Side-chain swaps in a minibinder against a biphenyl dioxygenase ferredoxin subunit

The target was the biphenyl dioxygenase ferredoxin subunit from Actinomycetes.

Target sequence: MSEAFELVCAVADLPEVGGAPAVVGDVRMAIVRDEDGQVHAIDELCTHGAVSLAEGDVEGCEVECWLHGARFDLRSGQPQCPPAFAPVGVYAVRVMDENVYVDPTRRINA

Starting binder sequence: MKLEEFIRAFRFWIRLVKAARSEEGVRIFYNAALRVVEEFAEEAKNRPEDYRHAQFARRSIERALRRRLRQLARQ

The two are predicted to dock like this:
């Protein structure tokens, strides 16, 4: 019992740079493609005002919430500047045959 | 305008900017979003947190404008 990858979407379903919301297992996530084309899965969280990180601005390998200006590294989930002060969850992603798979039980950033 | 109303109005227009199929459409929707931001910012001049929300939203719509115009230019 080591992996629970679920098919989420095709890579083509994602913006060239940017994100889309998804529910994987029971976890609300943002599936985000960075400027280098790599795909990441993070907590969707921005709970007040219903602003999703899937709607965030992606620059390089970071995403920024348009309401709070909170900016997170997509690989580690670590906040990069105030006002963000707690990391977001980052989940294991596997891209196979141009499809995106995510394991909602495997947070890779502790 | 209250924060919740600002969020709802801004989200409405920025989604249209990102999906607009013509340069004219992008600019019309951008201007609508910018008007919402400027109205909220004016009302929030003495509320620092709300004023920062407006400034971040302004940055976001400017990015959306530039990105969408570049995408359309590649057609």
């Amino acid at each position: 019992m080591s992996e629970a990858f679920e098919l989420v979407c095709a890579v083509a379903d994602l913006p060239e740079v940017g994100g889309a919301p998804a529910v994987v297992g029971d976890v609300r996530m943002a599936i985000v493609r960075d400027e280098d084309g790599q795909v990441h899965a993070i907590d969707e969280l921005c709970t007040h005002g219903a602003v999703s990180l899937a709607e965030g601005d992606v620059e390089g390998c970071e995403v920024e919430c348009w309401l709070h200006g909170a900016r997170f590294d997509l690989r580690s989930g670590q906040p990069q500047c105030p006002p963000a002060f707690a990391p977001v969850g980052v989940y294991a992603v596997r891209v196979m045959d141009e499809n995106v798979y995510v394991d909602p039980t495997r947070r890779i950033n502790a | 305008m209250k924060l919740e109303e600002f969020i709802r109005a801004f989200r409405f227009w920025i989604r249209l900017v990102k999906a607009a199929r013509s340069e004219e459409g992008v600019r019309i929707f951008y201007n609508a979003a910018l008007r919402v931001v400027e109205e909220f910012a004016e009302e929030a001049k003495n509320r620092p947190e709300d004023y920062r929300h407006a400034q971040f939203a302004r940055r976001s719509i400017e990015r959306a404008l530039r990105r969408r115009l570049r995408q359309l230019a590649r057609q």

All structures and effects on binding described here were computed predictions, and none was measured.

Round 1. The starting design served as the baseline, the best design so far. R59V replaced an arginine on the binder's helix 3 that formed a salt bridge with target Glu64. The swap was predicted to weaken binding. The model could not place the variant reliably, so there were no new contacts to inspect. Valine is short and uncharged, and losing the charge pair was a plausible cause.

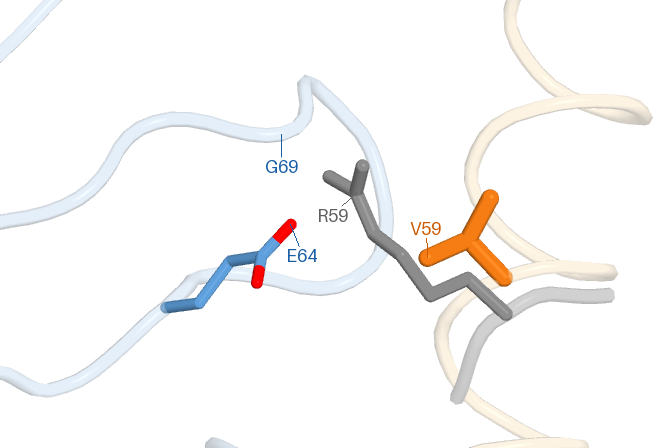
R59V is shown near target Glu64 and Gly69, with the old side chain in gray, the new one in orange and target residues in blue. Only one of the repeated predictions is pictured each time, with dashes for its possible hydrogen bonds; only those that persist from model to model count as bonds in the text.

Round 2. R11T, on helix 1, removed an arginine that hydrogen-bonded to the backbone of target Ala50 and paired with target Glu55. By the score, the variant was about level with the baseline, which was kept. Thr11 only grazed target Glu55 and Trp66. Elsewhere, binder Arg15 settled against Glu55 and binder Arg67 gained a salt bridge with target Asp57, while binder Ser60 lost its hydrogen bond to Asp57. These gains may have offset the losses.

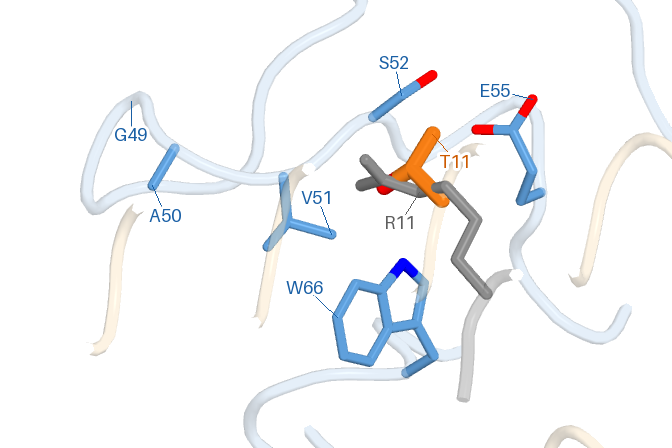
R11T is shown with target Ala50, Val51, Glu55 and Trp66.

Round 3. K18Y and R59E were made together. Lys18, on helix 1, had only brushed target Glu55, while Arg59 held the salt bridge to target Glu64. The variant was far less likely to bind, by the model, and had no dependable docked position. Putting a glutamate opposite Glu64 could have turned attraction into repulsion, but this round could not separate that from the effect of the tyrosine.

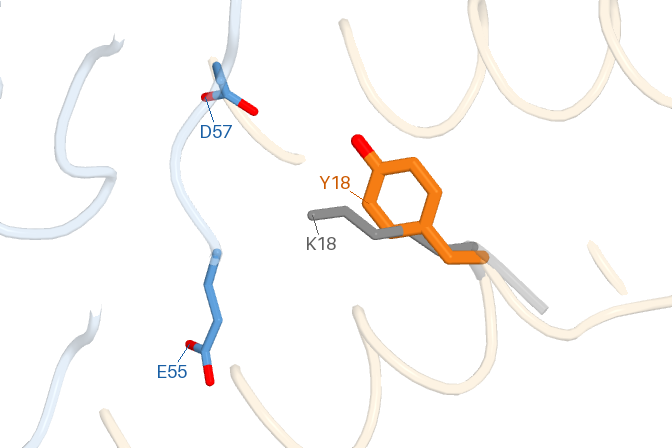
K18Y is shown near target Glu55 and Asp57, with the variant laid onto the baseline's pose.

Round 4. R67E reversed a charge on helix 3, where Arg67 lay against target Val17 and hydrogen-bonded to the backbone of target Val58. This was expected to reduce affinity, and the variant's placement was uncertain. Glutamate is shorter than arginine and cannot donate a hydrogen bond to a backbone carbonyl. Its charge was probably also unwelcome near target Glu35.

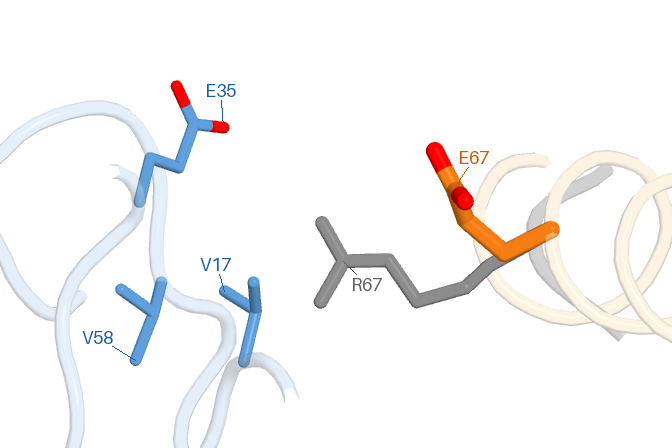
R67E is shown with target Val17, Glu35 and Val58.

Round 5. R15S and K18L each took a positive charge off helix 1. Arg15 had formed a salt bridge with target Glu55, which Lys18 contacted only faintly. The pair was inferior by the score, with no trustworthy model of the complex. Less positive charge facing an acidic part of the target was a reasonable explanation, although neither swap was tested alone.

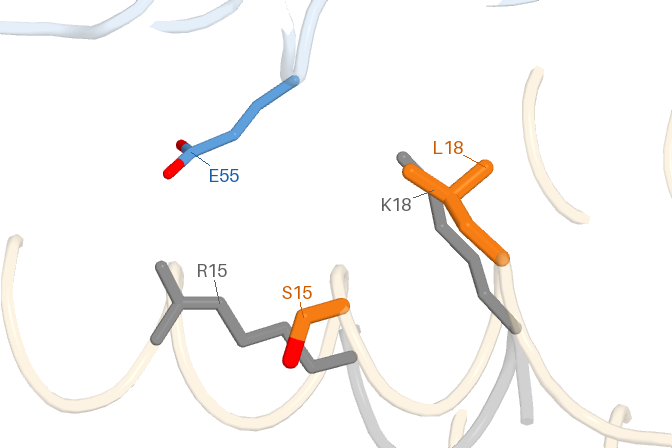
R15S and K18L are shown near target Glu55.

Round 6. R11K was combined with R63M. Arg11 had engaged target Ala50 and Glu55, while Arg63, on helix 3, rested on target Asp57 and Glu59 and formed salt bridges with both and with Glu64. Binding was predicted to weaken, and no clear pose emerged. Lysine keeps a positive charge, whereas methionine offers length with nothing to pair with an acidic cluster. That made position 63 the likelier cause, but the two effects were not separated.

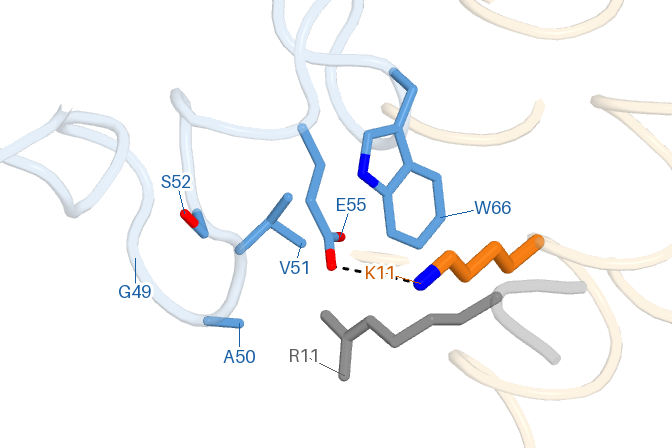
R11K is shown with target Ala50, Val51, Glu55 and Trp66.

Round 7. A57I enlarged a small residue on helix 3. Ala57 sat against target Trp66, close enough for a hydrogen bond between their backbones. The swap was expected to reduce affinity sharply, and the model found no convincing way to dock the variant. Where backbones approach this closely there is little spare room, so the branched isoleucine probably held the helix away from the target.

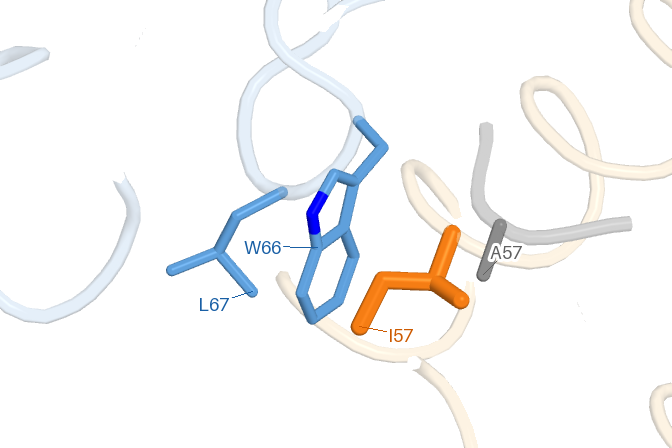
A57I is shown with target Trp66 and Leu67.

Round 8. I7A and R63Q came together. Ile7, on helix 1, had nestled against target Trp66 and Leu67, and Arg63 had bridged to target Asp57, Glu59 and Glu64. By the score, the result was far inferior, and its binding mode was unresolved. Alanine would cover less of the hydrophobic patch, and glutamine, though polar, cannot form salt bridges. Either loss or both could have been responsible.

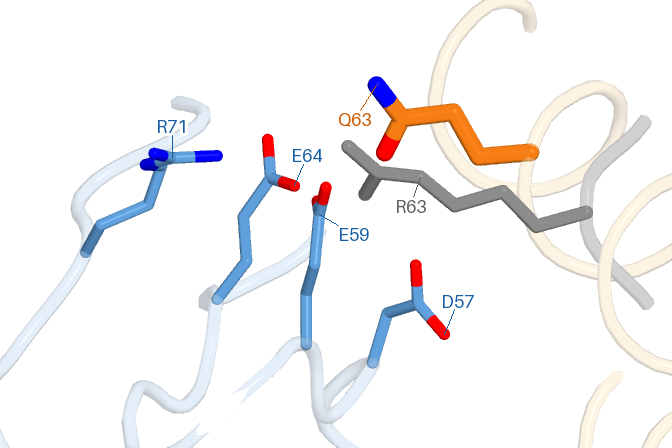
R63Q is shown with target Asp57, Glu59, Glu64 and Arg71.

Round 9. H53L changed a histidine on helix 3 that leaned on target Leu67 and hydrogen-bonded to its backbone. The model rated the variant much less likely to bind and gave it no firm position. Leucine might seem a natural partner for another leucine, but it has neither the flat ring nor the polar nitrogens of histidine. The site appeared to need more than hydrophobic bulk.

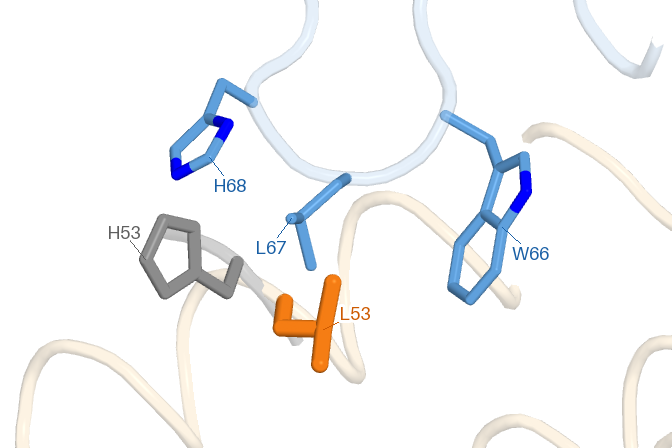
H53L is shown with target Trp66, Leu67 and His68.

Round 10. H53Y and A57V altered neighboring turns of helix 3, where His53 met target Leu67 and Ala57 met target Trp66. Together they were predicted to weaken binding greatly, and the complex could not be modelled with confidence. Both swaps added bulk beside the same target loop. Crowding would fit the result for A57I, though the share owed to each swap was unknown.

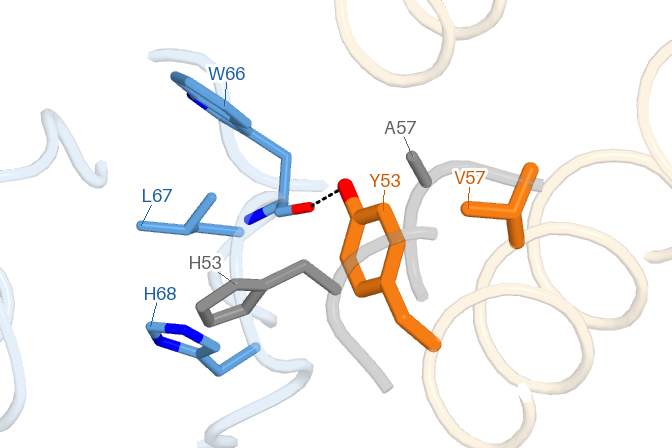
H53Y and A57V are shown with target Trp66, Leu67 and His68.

Round 11. L3I exchanged a leucine near the start of helix 1, in marginal contact with target Leu67, for its isomer. Expected affinity was essentially unchanged, and the baseline stayed. Ile3 made the same glancing contact. At the rim of the interface, two aliphatic side chains of equal size seemed interchangeable.

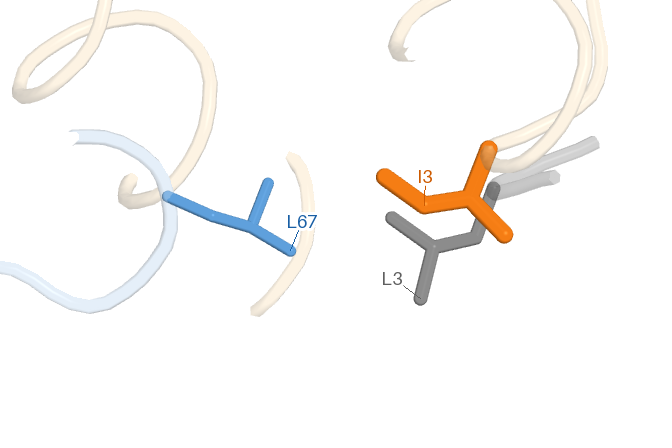
L3I is shown near target Leu67.

Round 12. L3Y put an aromatic ring in place of the same leucine, which only skimmed target Leu67. This variant was far inferior by the score and lacked a reliable pose. The faint original contact did not explain so large an effect. Since isoleucine was tolerated, the larger tyrosine may have crowded the target loop or disturbed the binder's own packing.

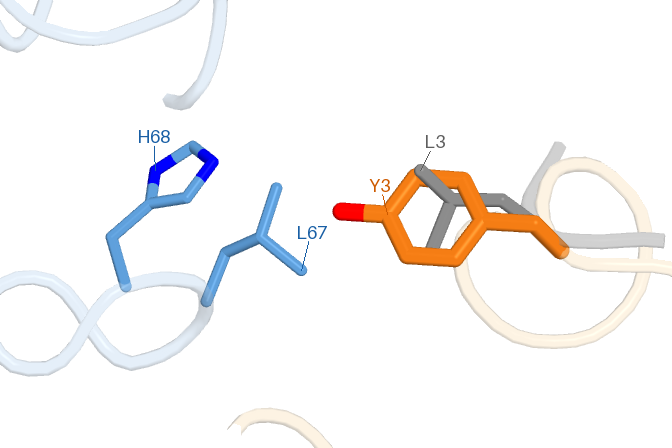
L3Y is shown with target Leu67 and His68.

Round 13. R59E was now made alone, replacing the arginine that paired with target Glu64. A large reduction in affinity was expected, and the model could not settle on a complex. The charge reversal was therefore enough to produce a setback like that of round 3, without K18Y. It also fared worse than the neutral valine of round 1, consistent with repulsion being added to the loss of a salt bridge.

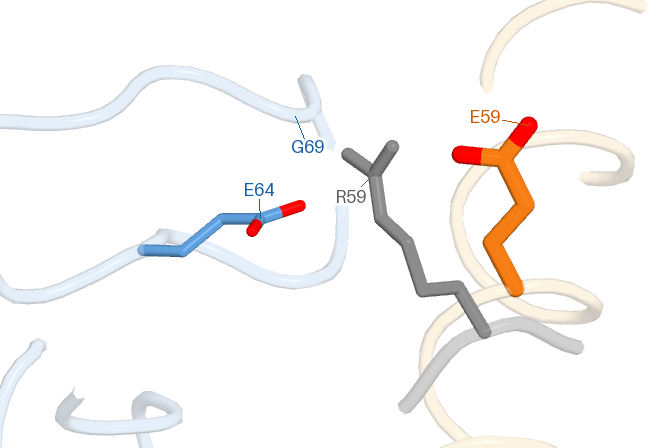
R59E is shown with target Glu64 and Gly69.

Round 14. F56N replaced a phenylalanine on helix 3 that lay across target Leu67, His68 and Gly69. The swap was predicted to strengthen binding, and the variant became the baseline. Asn56 gave up the ring's broad contact and formed a hydrogen bond to the backbone of Leu67. This stretch of the target apparently offered exposed backbone groups, which a small amide could satisfy and a phenyl ring could only cover.

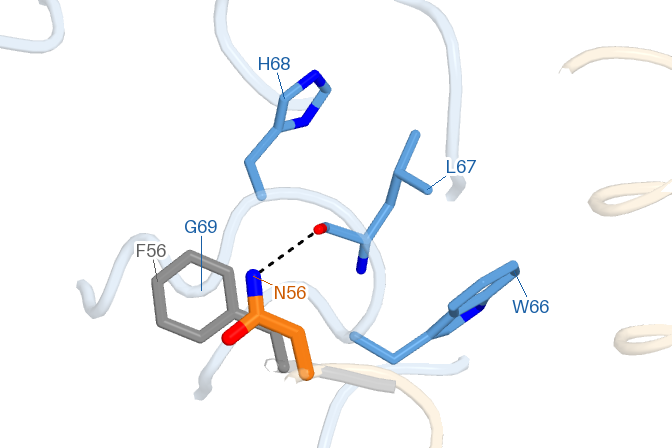
F56N is shown with target Trp66, Leu67, His68 and Gly69.

Round 15. R67W was made on the baseline carrying Asn56. Here Arg67 touched target Val17, hydrogen-bonded to the backbone of target Val58 and also formed a salt bridge with target Glu35. The variant was far less likely to bind, by the model, which could not dock it with any certainty. Tryptophan offers a large surface but is rigid and uncharged. Together with R67E, this suggested that the site needed arginine's flexible reach and positive tip.

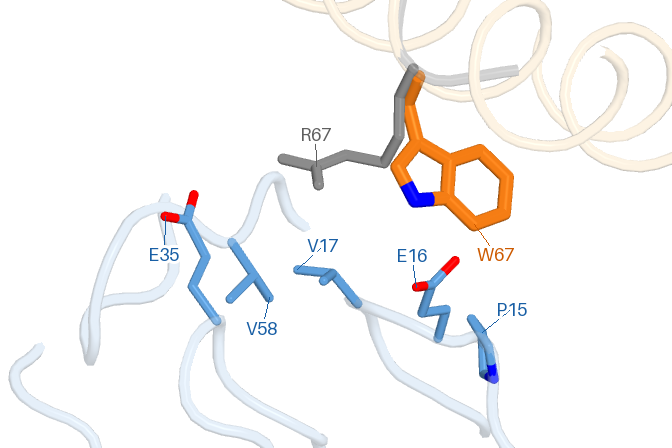
R67W is shown with target Glu16, Val17, Glu35 and Val58, with the variant laid onto the baseline's pose.

Round 16. F10Q changed a phenylalanine on helix 1 that was pressed against target Trp66. Predicted binding weakened markedly, and no credible pose remained. Glutamine probably could not replace the nonpolar contact between the rings, and it may also have loosened the binder's core. The contrast with round 14 suggested that an amide can usefully replace a ring where it finds a hydrogen-bond partner, but is a poor substitute against a hydrophobic face.

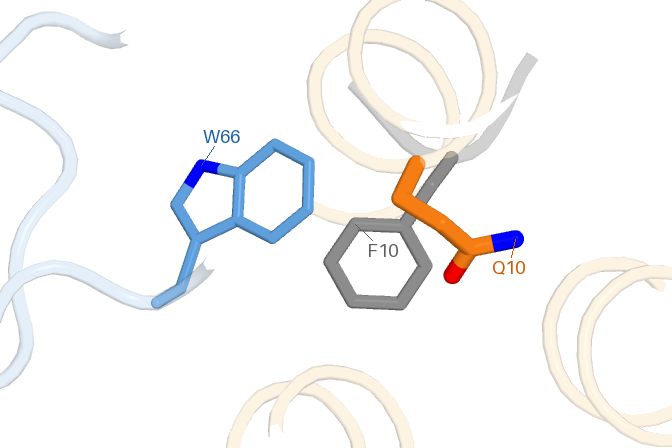
F10Q is shown beside target Trp66, with the variant laid onto the baseline's pose.

Round 17. I14R and A19S changed two helix 1 residues, neither of which had any lasting contact with the target. The variant was far superior by the score and became the baseline, with both swaps carried forward alongside F56N. Arg14 hydrogen-bonded to the backbone of target Glu55, formed a salt bridge with target Asp57 and lay against target Trp66, while Ser19 stayed clear of the target. Binder Ser60 gained packing against Trp66 as binder Ala57 lost it, and binder Arg15 gave up its salt bridge to Glu55. The contacts pointed to Arg14, whose long chain and charged tip suited a tryptophan bordered by acids, but no variant separated it from Ser19.

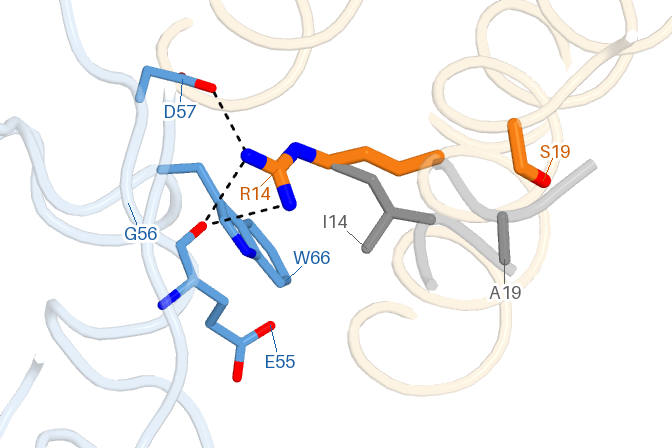
I14R and A19S are shown with target Glu55, Gly56, Asp57 and Trp66.

Round 18. R11S shortened the arginine that still held the backbone of target Ala50 and the charge of target Glu55. It was expected to reduce affinity relative to the new baseline. Ser11 made only slight contact with target Trp66, and binder Ile7 lost its packing against target Val51. Binder Arg15 regained its salt bridge to Glu55 and binder Ala57 returned to Trp66, apparently without making up the difference. Threonine had been tolerated here in round 2, so either its extra methyl group mattered or Arg11 counted for more in the altered interface.

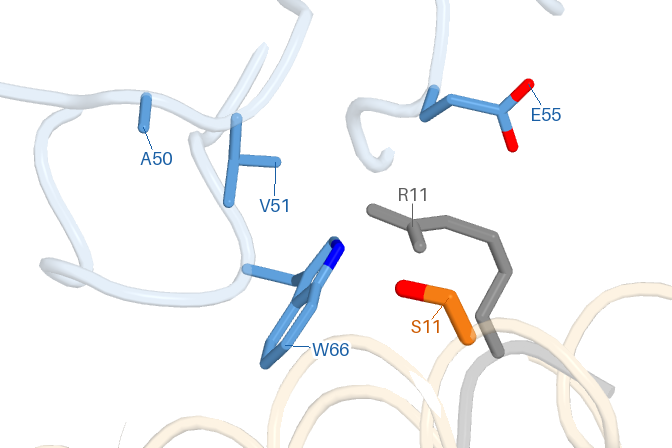
R11S is shown with target Ala50, Val51, Glu55 and Trp66.

Round 19. I7F enlarged the helix 1 isoleucine, which in this baseline fitted against target Val51, Trp66 and Leu67. The swap was predicted to weaken binding substantially. Phe7 kept contact with Val51 and Trp66 but no longer packed against Leu67. Binder Arg11 lost its hydrogen bond to the backbone of target Ala50, while binder Arg15 regained its salt bridge with target Glu55. The ring probably fitted the patch less well than isoleucine and disturbed the neighboring contacts.

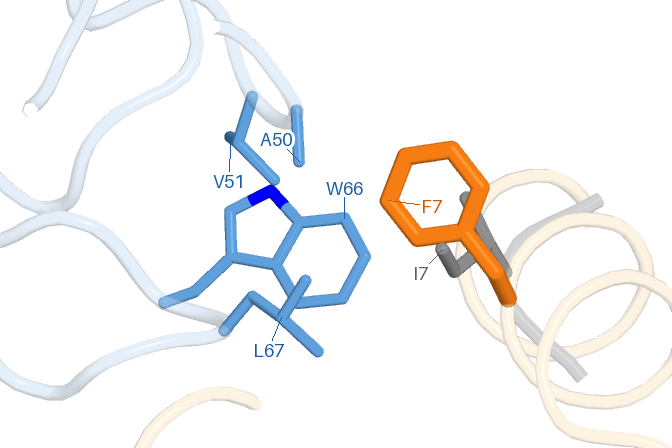
I7F is shown with target Ala50, Val51, Trp66 and Leu67.

The best design overall came from round 17 and carried I14R, A19S and F56N. It was far superior to the starting design by the score, and its interface was predicted with confidence.

Final binder sequence: MKLEEFIRAFRFWRRLVKSARSEEGVRIFYNAALRVVEEFAEEAKNRPEDYRHAQNARRSIERALRRRLRQLARQ

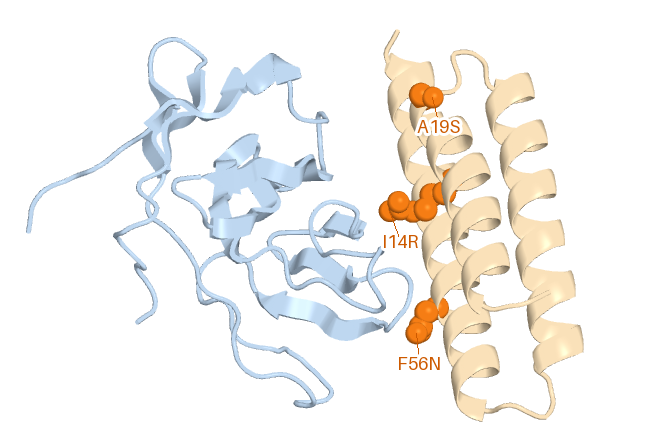
The final complex is shown with the target in pale blue, the binder in pale orange and the side chains that differ from the start as orange spheres.

The predictions favored a binder that fitted closely around the target's Trp66 and Leu67. On helix 1, this meant a medium-sized aliphatic side chain at position 7 and an aromatic ring at position 10. On helix 3, it meant histidine at 53, a small amide at 56 to hydrogen-bond with the backbone of target Leu67 and His68, and a small residue at 57. Binder Ser60, never swapped, lay against Trp66 and hydrogen-bonded to target Asp57.

Around that center, the predictions favored arginines facing the target's acids. Binder Arg14 reached Asp57, Arg59 paired with Glu64, Arg63 served the cluster of Asp57, Glu59 and Glu64, and Arg67 reached Glu35 and the Val58 backbone. The evidence for positions 14 and 63 came only from paired swaps. Binder Arg11, facing Glu55, was worth keeping in the final interface, although threonine had sufficed earlier. Binder Gln71 and Arg74 both met target Glu16 but were untested.

The predictions argued against acidic side chains at binder positions 59 and 67, and against extra bulk at 3, 7 and 57. They also disfavored leucine at 53, valine at 59, tryptophan at 67 and glutamine at 10. Each of those last four gave up the kind of chemistry that the opposing target surface appeared to need.